Minibinder design against a putative pre-16S rRNA nuclease

A tryptophan at the start of a helix, next to a loop bearing a leucine, was the most distinctive residue of this site on a putative pre-16S rRNA nuclease from the Terrabacteria group. All structures and binding outcomes described here were computed, and none was measured.

Target sequence: MRVLAVDVGSVRTGLAISDELGILASPLPALHRTESIRKDARAIAETADRLKAERIVVGLPVGLDGTEGPAATMAREMAERISRYTRIPVVLHDERWTTVEAAERLREAGLDSRRARRVVDSQAAAVLLESYLETARQITPEDAGAP

Starting binder, 91 residues: MKIKVKSKEEAIKLIKELAKEFNKLKEESFETGDFEELQKVKNLLKELFKEAIKQFKNDEEMRELLKKYLGPNGDVQIQKMLEEIEKEENQ

This is the structural model for those sequences.
Amino acid sequence: MRVLAVDVGSVRTGLAISDELGILASPLPALHRTESIRKDARAIAETADRLKAERIVVGLPVGLDGTEGPAATMAREMAERISRYTRIPVVLHDERWTTVEAAERLREAGLDSRRARRVVDSQAAAVLLESYLETARQITPEDAGAP
Amino acid sequence: MKIKVKSKEEAIKLIKELAKEFNKLKEESFETGDFEELQKVKNLLKELFKEAIKQFKNDEEMRELLKKYLGPNGDVQIQKMLEEIEKEENQ
Repeated sequence: MRVLAVDVGSVRTGLAISDELGILASPLPALHRTESIRKDARAIAETADRLKAERIVVGLPVGLDGTEGPAATMAREMAERISRYTRIPVVLHDERWTTVEAAERLREAGLDSRRARRVVDSQAAAVLLESYLETARQITPEDAGAP
Repeated sequence: MKIKVKSKEEAIKLIKELAKEFNKLKEESFETGDFEELQKVKNLLKELFKEAIKQFKNDEEMRELLKKYLGPNGDVQIQKMLEEIEKEENQ
């Protein structure tokens, strides 16, 4: 299953795509946010269609205690808007740790703070996608939904 | 660095306080592109989680709290911490 991951930011939207088997996550160029969430959502949906994604995963940036603030509200709105422009299923996935994990990866690769900031959005989307794919491999729908 | 807590109540309070600091630093670090302090607080949280698991081994409430803060892969991460603790105790 090819999956597109979306990390919604205030300035840019981070993107990552999996292979057809859903094993590897690769960062894609980020999209610049516009003044219109509707236009942003359409661009994401069109990207998902072009890449033949079978699922879109939108990161839900909750606080460590599970509380939802303005960023989580924006992510939920973006997910809803994307679903209006495509038949591809859109799901939310917890990303409370993805930013710090993405920054750690970039630091280990030797990128300085300026360069890290420019790519951290798409690297966070790749971390988000890896988390989603790992969770999906460990839990079947029956196990996740069973009473 | 070693973190010791006197009680379960103190451990819970400290976890909550560090989690609030992490949330604040995450927002600030994203704006500045400097993740050094965020990483330090992440490391302190990791050590505190390991110490809480060690000191309160069979406390189900502590286990559930840590799963809450670790997120959807919490069970896997707790298992890794238990393995690290065993490895350290065998040295």

Each candidate carried one or two binder mutations and was compared with the parent sequence, the best design up to that point.

Y69R, in the binder's third helix, gave a poorer predicted binder. Neither the starting design nor this candidate could be placed reliably on the target, so no contacts explained the difference.

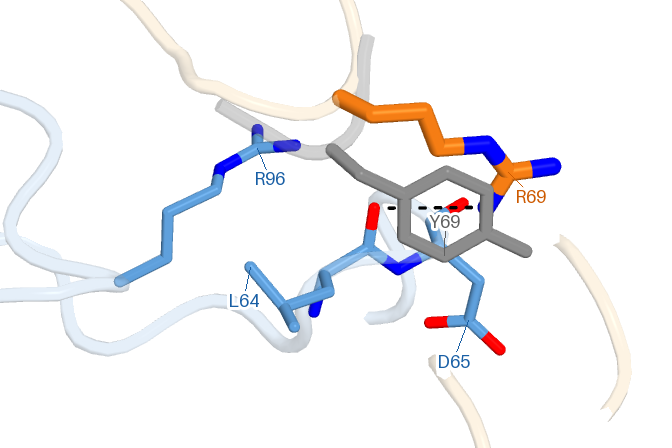
Y69R near target L64, D65 and R96, with the old side chain in gray, the new one in orange and the target's residues in blue. Throughout, dashed lines are the polar contacts of just the one model drawn; some don't hold up in repeat predictions, and the text doesn't count them.

N23D, in the first helix, raised predicted affinity greatly. Where the asparagine version had no defined binding mode, D23 lay against target G63 and hydrogen-bonded to the backbone of target L64. A carboxylate is a stronger acceptor for a backbone NH than an amide is, which may have anchored the binder to this loop. N23D entered the parent sequence.

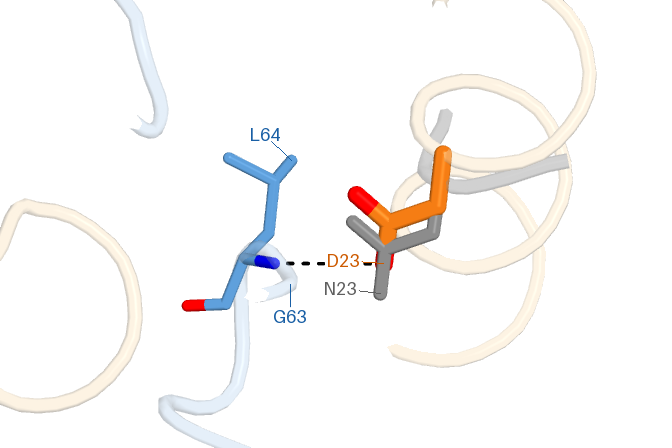
N23D with target G63 and L64.

Q39N+G71W was computed to be highly unfavorable. Q39, in the second helix, had rested on target E104, and loop residue G71 had grazed target R96; afterward the binding mode was uncertain. Either the shorter amide or the bulky indole could have been responsible.

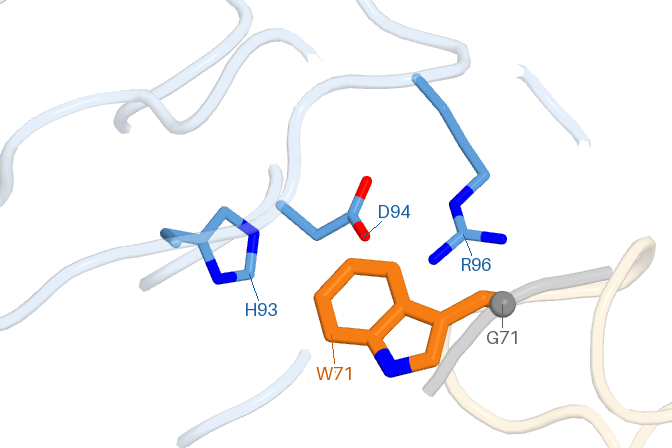
G71W with target H93, D94 and R96.

With D23H, predicted affinity fell sharply. The aspartate's contacts with target G63 and L64 gave way to an unresolved placement, suggesting that a larger, mostly neutral ring could not stand in for the carboxylate.

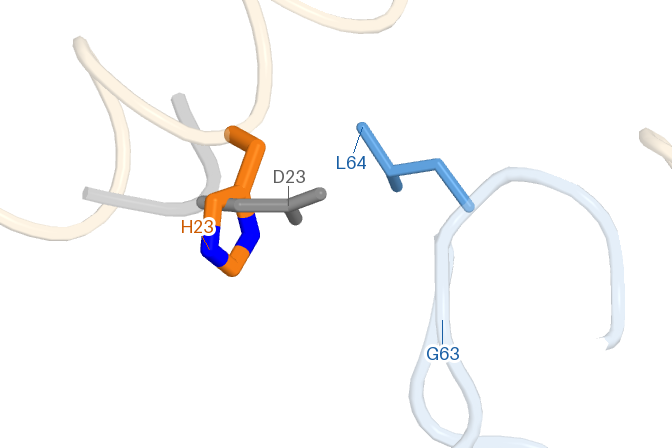
D23H with target G63 and L64.

D23E+K26G made a much poorer predicted binder, with no dependable position on the target. Glutamate kept the charge at 23 but lengthened its reach. Glycine removed a first-helix lysine that had hydrogen-bonded to the backbone of target V62 and R96 and leaned on T99. The two effects could not be separated.

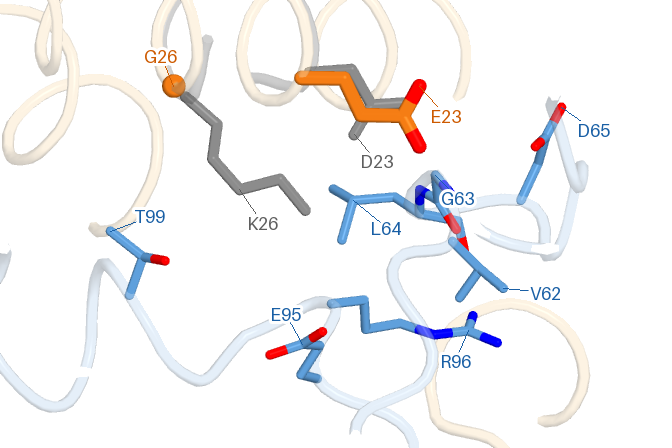
D23E+K26G laid onto the earlier design's pose, with target V62, G63, L64, D65, E95, R96 and T99.

N43R, in the second helix, left predicted affinity about the same. The asparagine had no steady partner, and the arginine sat near the like charge of target R107. Binder K42 and V76 gained contact with target E104 and Q138, respectively, while binder F35 lost target V120. The parent sequence was retained.

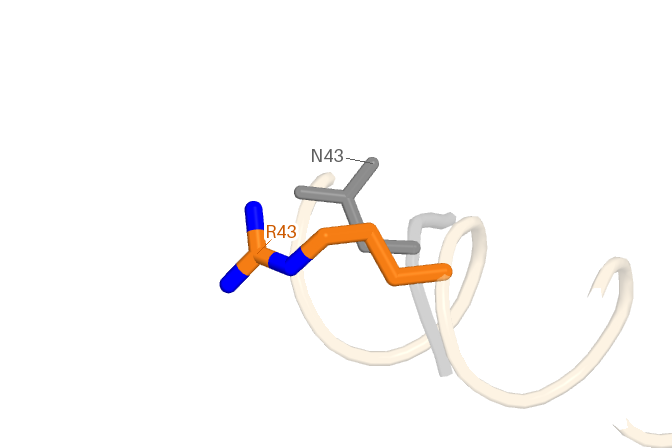
N43R, with no target residue close enough to be drawn.

Predicted affinity was far lower with Y69K. In the parent sequence the tyrosine lay against target L64 and D65, whereas the lysine candidate could not be docked with certainty. A broad ring probably covered the leucine better than a flexible cation, even with an aspartate nearby.

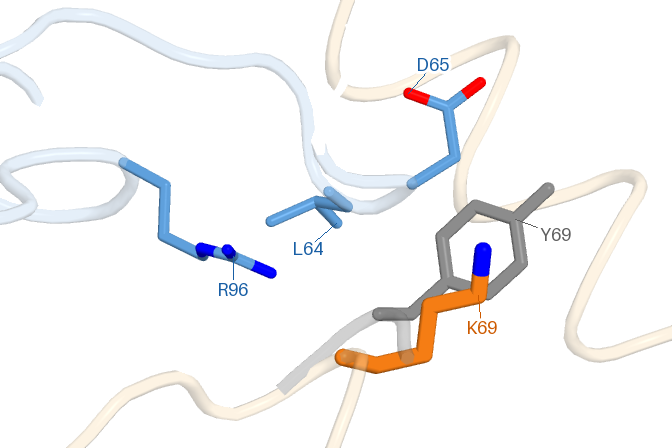
Y69K with target L64, D65 and R96.

F35V, in the loop after the first helix, was computed to be strongly unfavorable. The phenylalanine had spanned target T99, A103 and V120, and with valine no clear binding mode remained. Valine was presumably too short to fill this largely nonpolar patch.

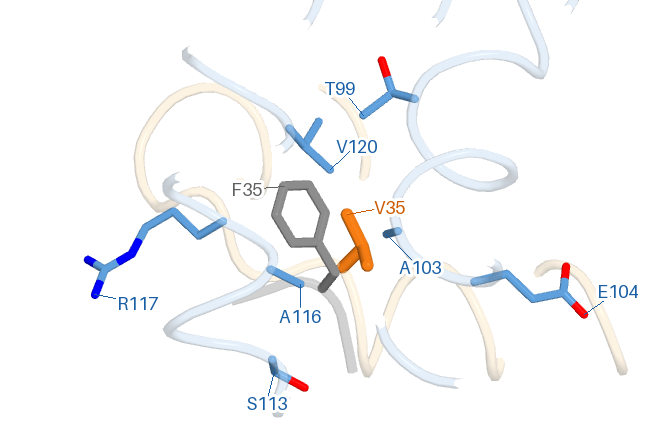
F35V laid onto the earlier design's pose, with target T99, A103, E104, S113, A116, R117 and V120.

L45F, in the second helix, lowered predicted affinity. The leucine had only brushed target L64 and W97, while phenylalanine pressed against both, and binder N73 gained a hydrogen bond to target S131. However, binder K26, F35 and K46 lost their packing with target T99, V120 and W97, respectively. The added bulk may have shifted the binder off its other supports.

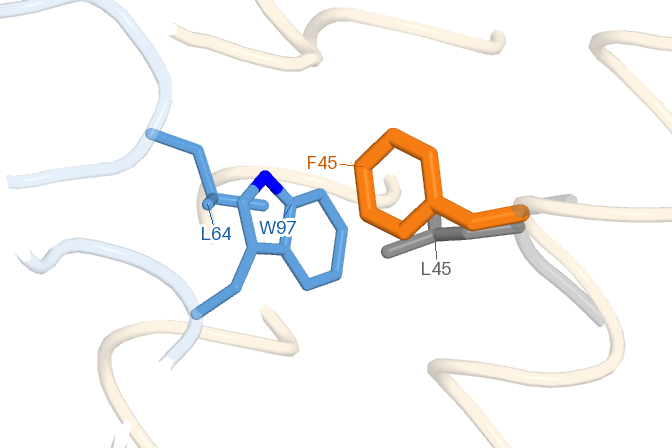
L45F with target L64 and W97.

T32S, at the end of the first helix, was computed to be roughly neutral. The backbone hydrogen bond from T32 to target R117 faded to a glancing contact, while binder K42 gained contact with target E104. The threonine's methyl group seemed to matter little, and the mutation was not adopted.

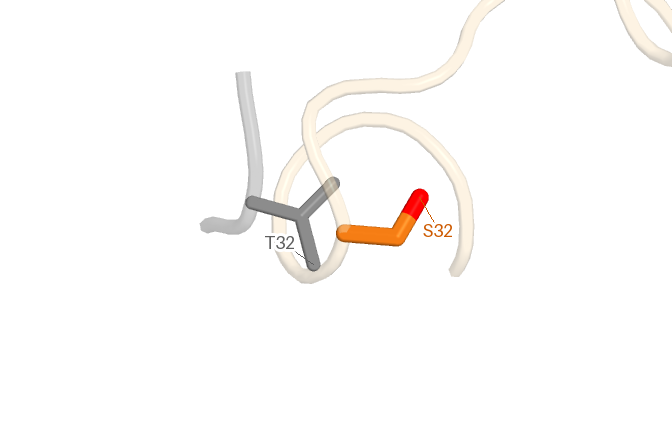
T32S, with no target residue near enough to be shown.

For D23S+Y69D, predicted affinity dropped steeply. Both original residues had held the target's L64 loop, and without them the binder's position was indeterminate. Serine lacked the charge at 23, and aspartate at 69 replaced a ring with an acid that could repel target D65. Either might have sufficed.

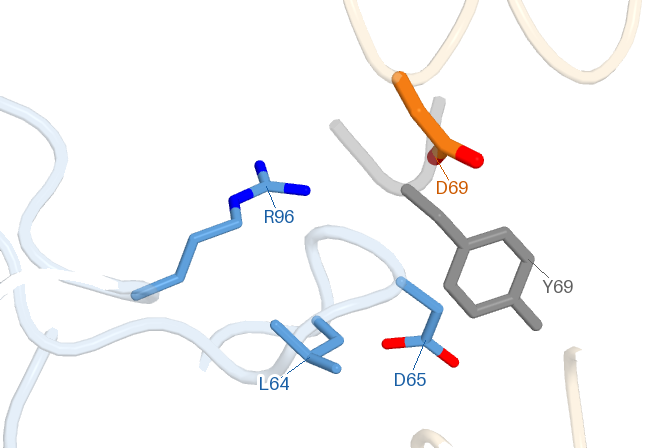
Y69D laid onto the earlier design's pose, with target L64, D65 and R96.

F30Y, in the first helix, left predicted affinity essentially unchanged. The phenylalanine had lightly touched target T99, V120 and D121; tyrosine settled against T99 and hydrogen-bonded to D121. That bond may only have repaid the cost of taking the polar groups out of water. The parent sequence kept F30.

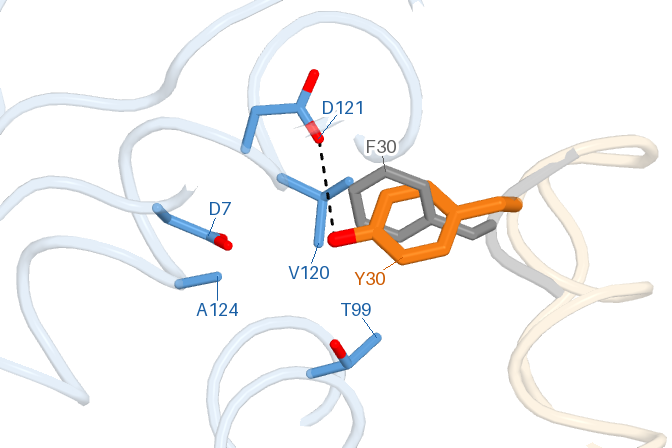
F30Y with target D7, T99, V120, D121 and A124.

F22L+K26Q, both in the first helix, produced a far poorer predicted binder. F22 had nestled among target L64, W97 and V100, and K26 had bonded to the target backbone at V62 and R96. The candidate had no trustworthy placement. A smaller hydrophobe or the loss of the charged donor could each explain this.

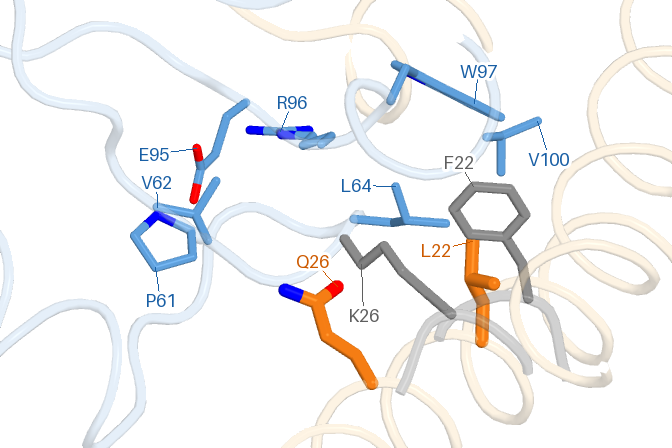
F22L+K26Q with target P61, V62, L64, E95, R96, W97 and V100.

Predicted affinity was much higher with Q39I. Glutamine had rested only on target E104, while isoleucine also reached V100 and R107. Binder E36 gained a salt bridge to target R107, although binder F35 lost target V120. The branched hydrocarbon likely suited the valine and the aliphatic stems of the charged residues. Q39I was carried forward.

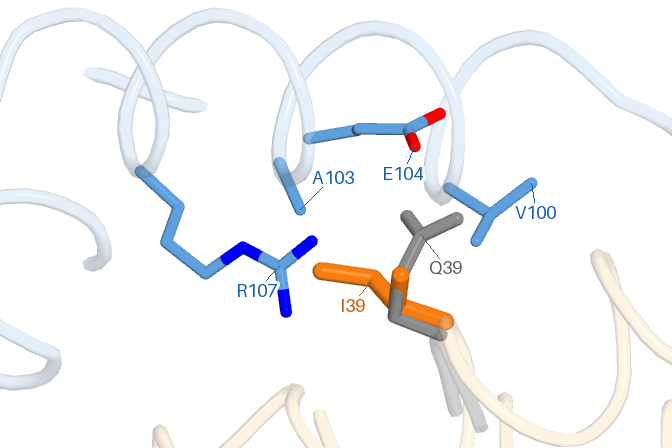
Q39I with target V100, A103, E104 and R107.

F30L+V76K gave a better predicted binder. Leucine, like the phenylalanine before it, lay against target T99. In the fourth helix, V76 had skimmed target E134 and Q138, whereas K76 ran along E134 and formed a salt bridge with it. Binder F35 also regained target V120. The charge pair was a plausible contributor, but neither mutation was tested alone. Both joined the parent sequence.

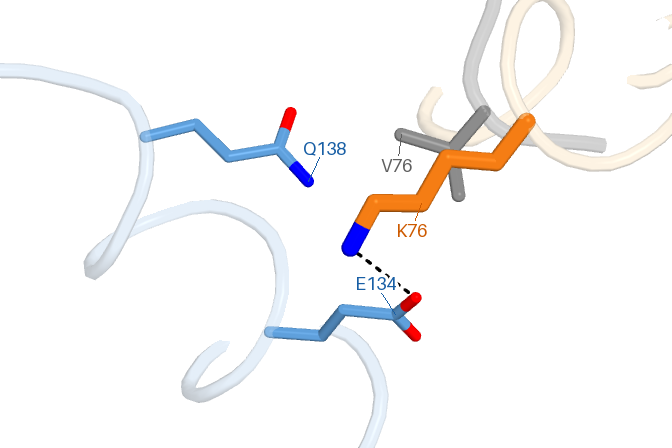
V76K with target E134 and Q138.

G71A made no real difference to predicted affinity. Glycine had grazed target R96, and alanine made similarly faint contacts with D94, R96 and W97, while binder L70 lost its backbone hydrogen bond to target W97. A methyl group appeared to fit without benefit, and G71 stayed.

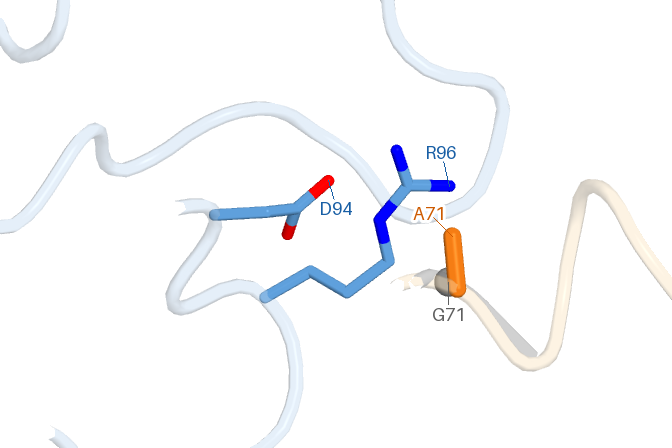
G71A with target D94 and R96.

The best design overall was N23D+F30L+Q39I+V76K, a far better predicted binder than the start, with a confidently modelled interface.

Final sequence: MKIKVKSKEEAIKLIKELAKEFDKLKEESLETGDFEELIKVKNLLKELFKEAIKQFKNDEEMRELLKKYLGPNGDKQIQKMLEEIEKEENQ

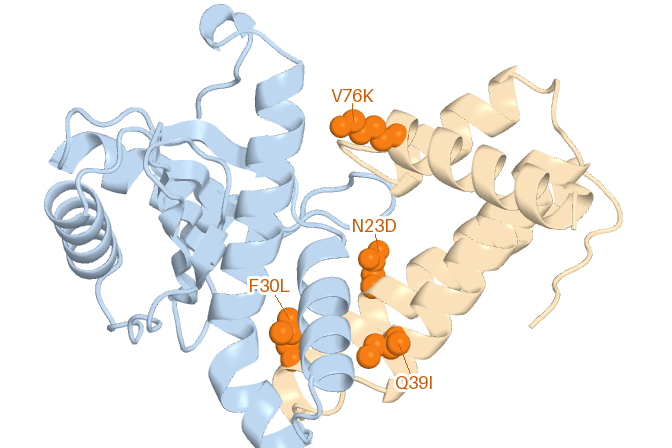
The final complex, with the target in pale blue, the binder in pale orange and the side chains that differ from the start as orange spheres.

The predictions favored a nonpolar cover over target L64, W97 and V100, supplied chiefly by binder F22, L38, F49 and Y69. They also favored a large ring at binder 35 against target T99, A103 and V120, and a branched hydrophobe at 39 along the same target helix. The polar anchors were an aspartate at binder 23 for the target L64 backbone, K26 for the target R96 backbone, and backbone hydrogen bonds from binder 68–70 to target R96 and W97. Around the edge, binder E36, K42 and K76 paired with target R107, E104 and E134, respectively. The roles of F22, K26 and K76 rested on contacts and paired mutations only.

The predictions disfavored replacing D23, putting a charged residue in place of Y69, shrinking F35 to valine or enlarging L45 to phenylalanine. Binder positions 30, 32, 43 and 71 tolerated the single mutations tried there, but an extra contact at such positions did not by itself raise predicted affinity.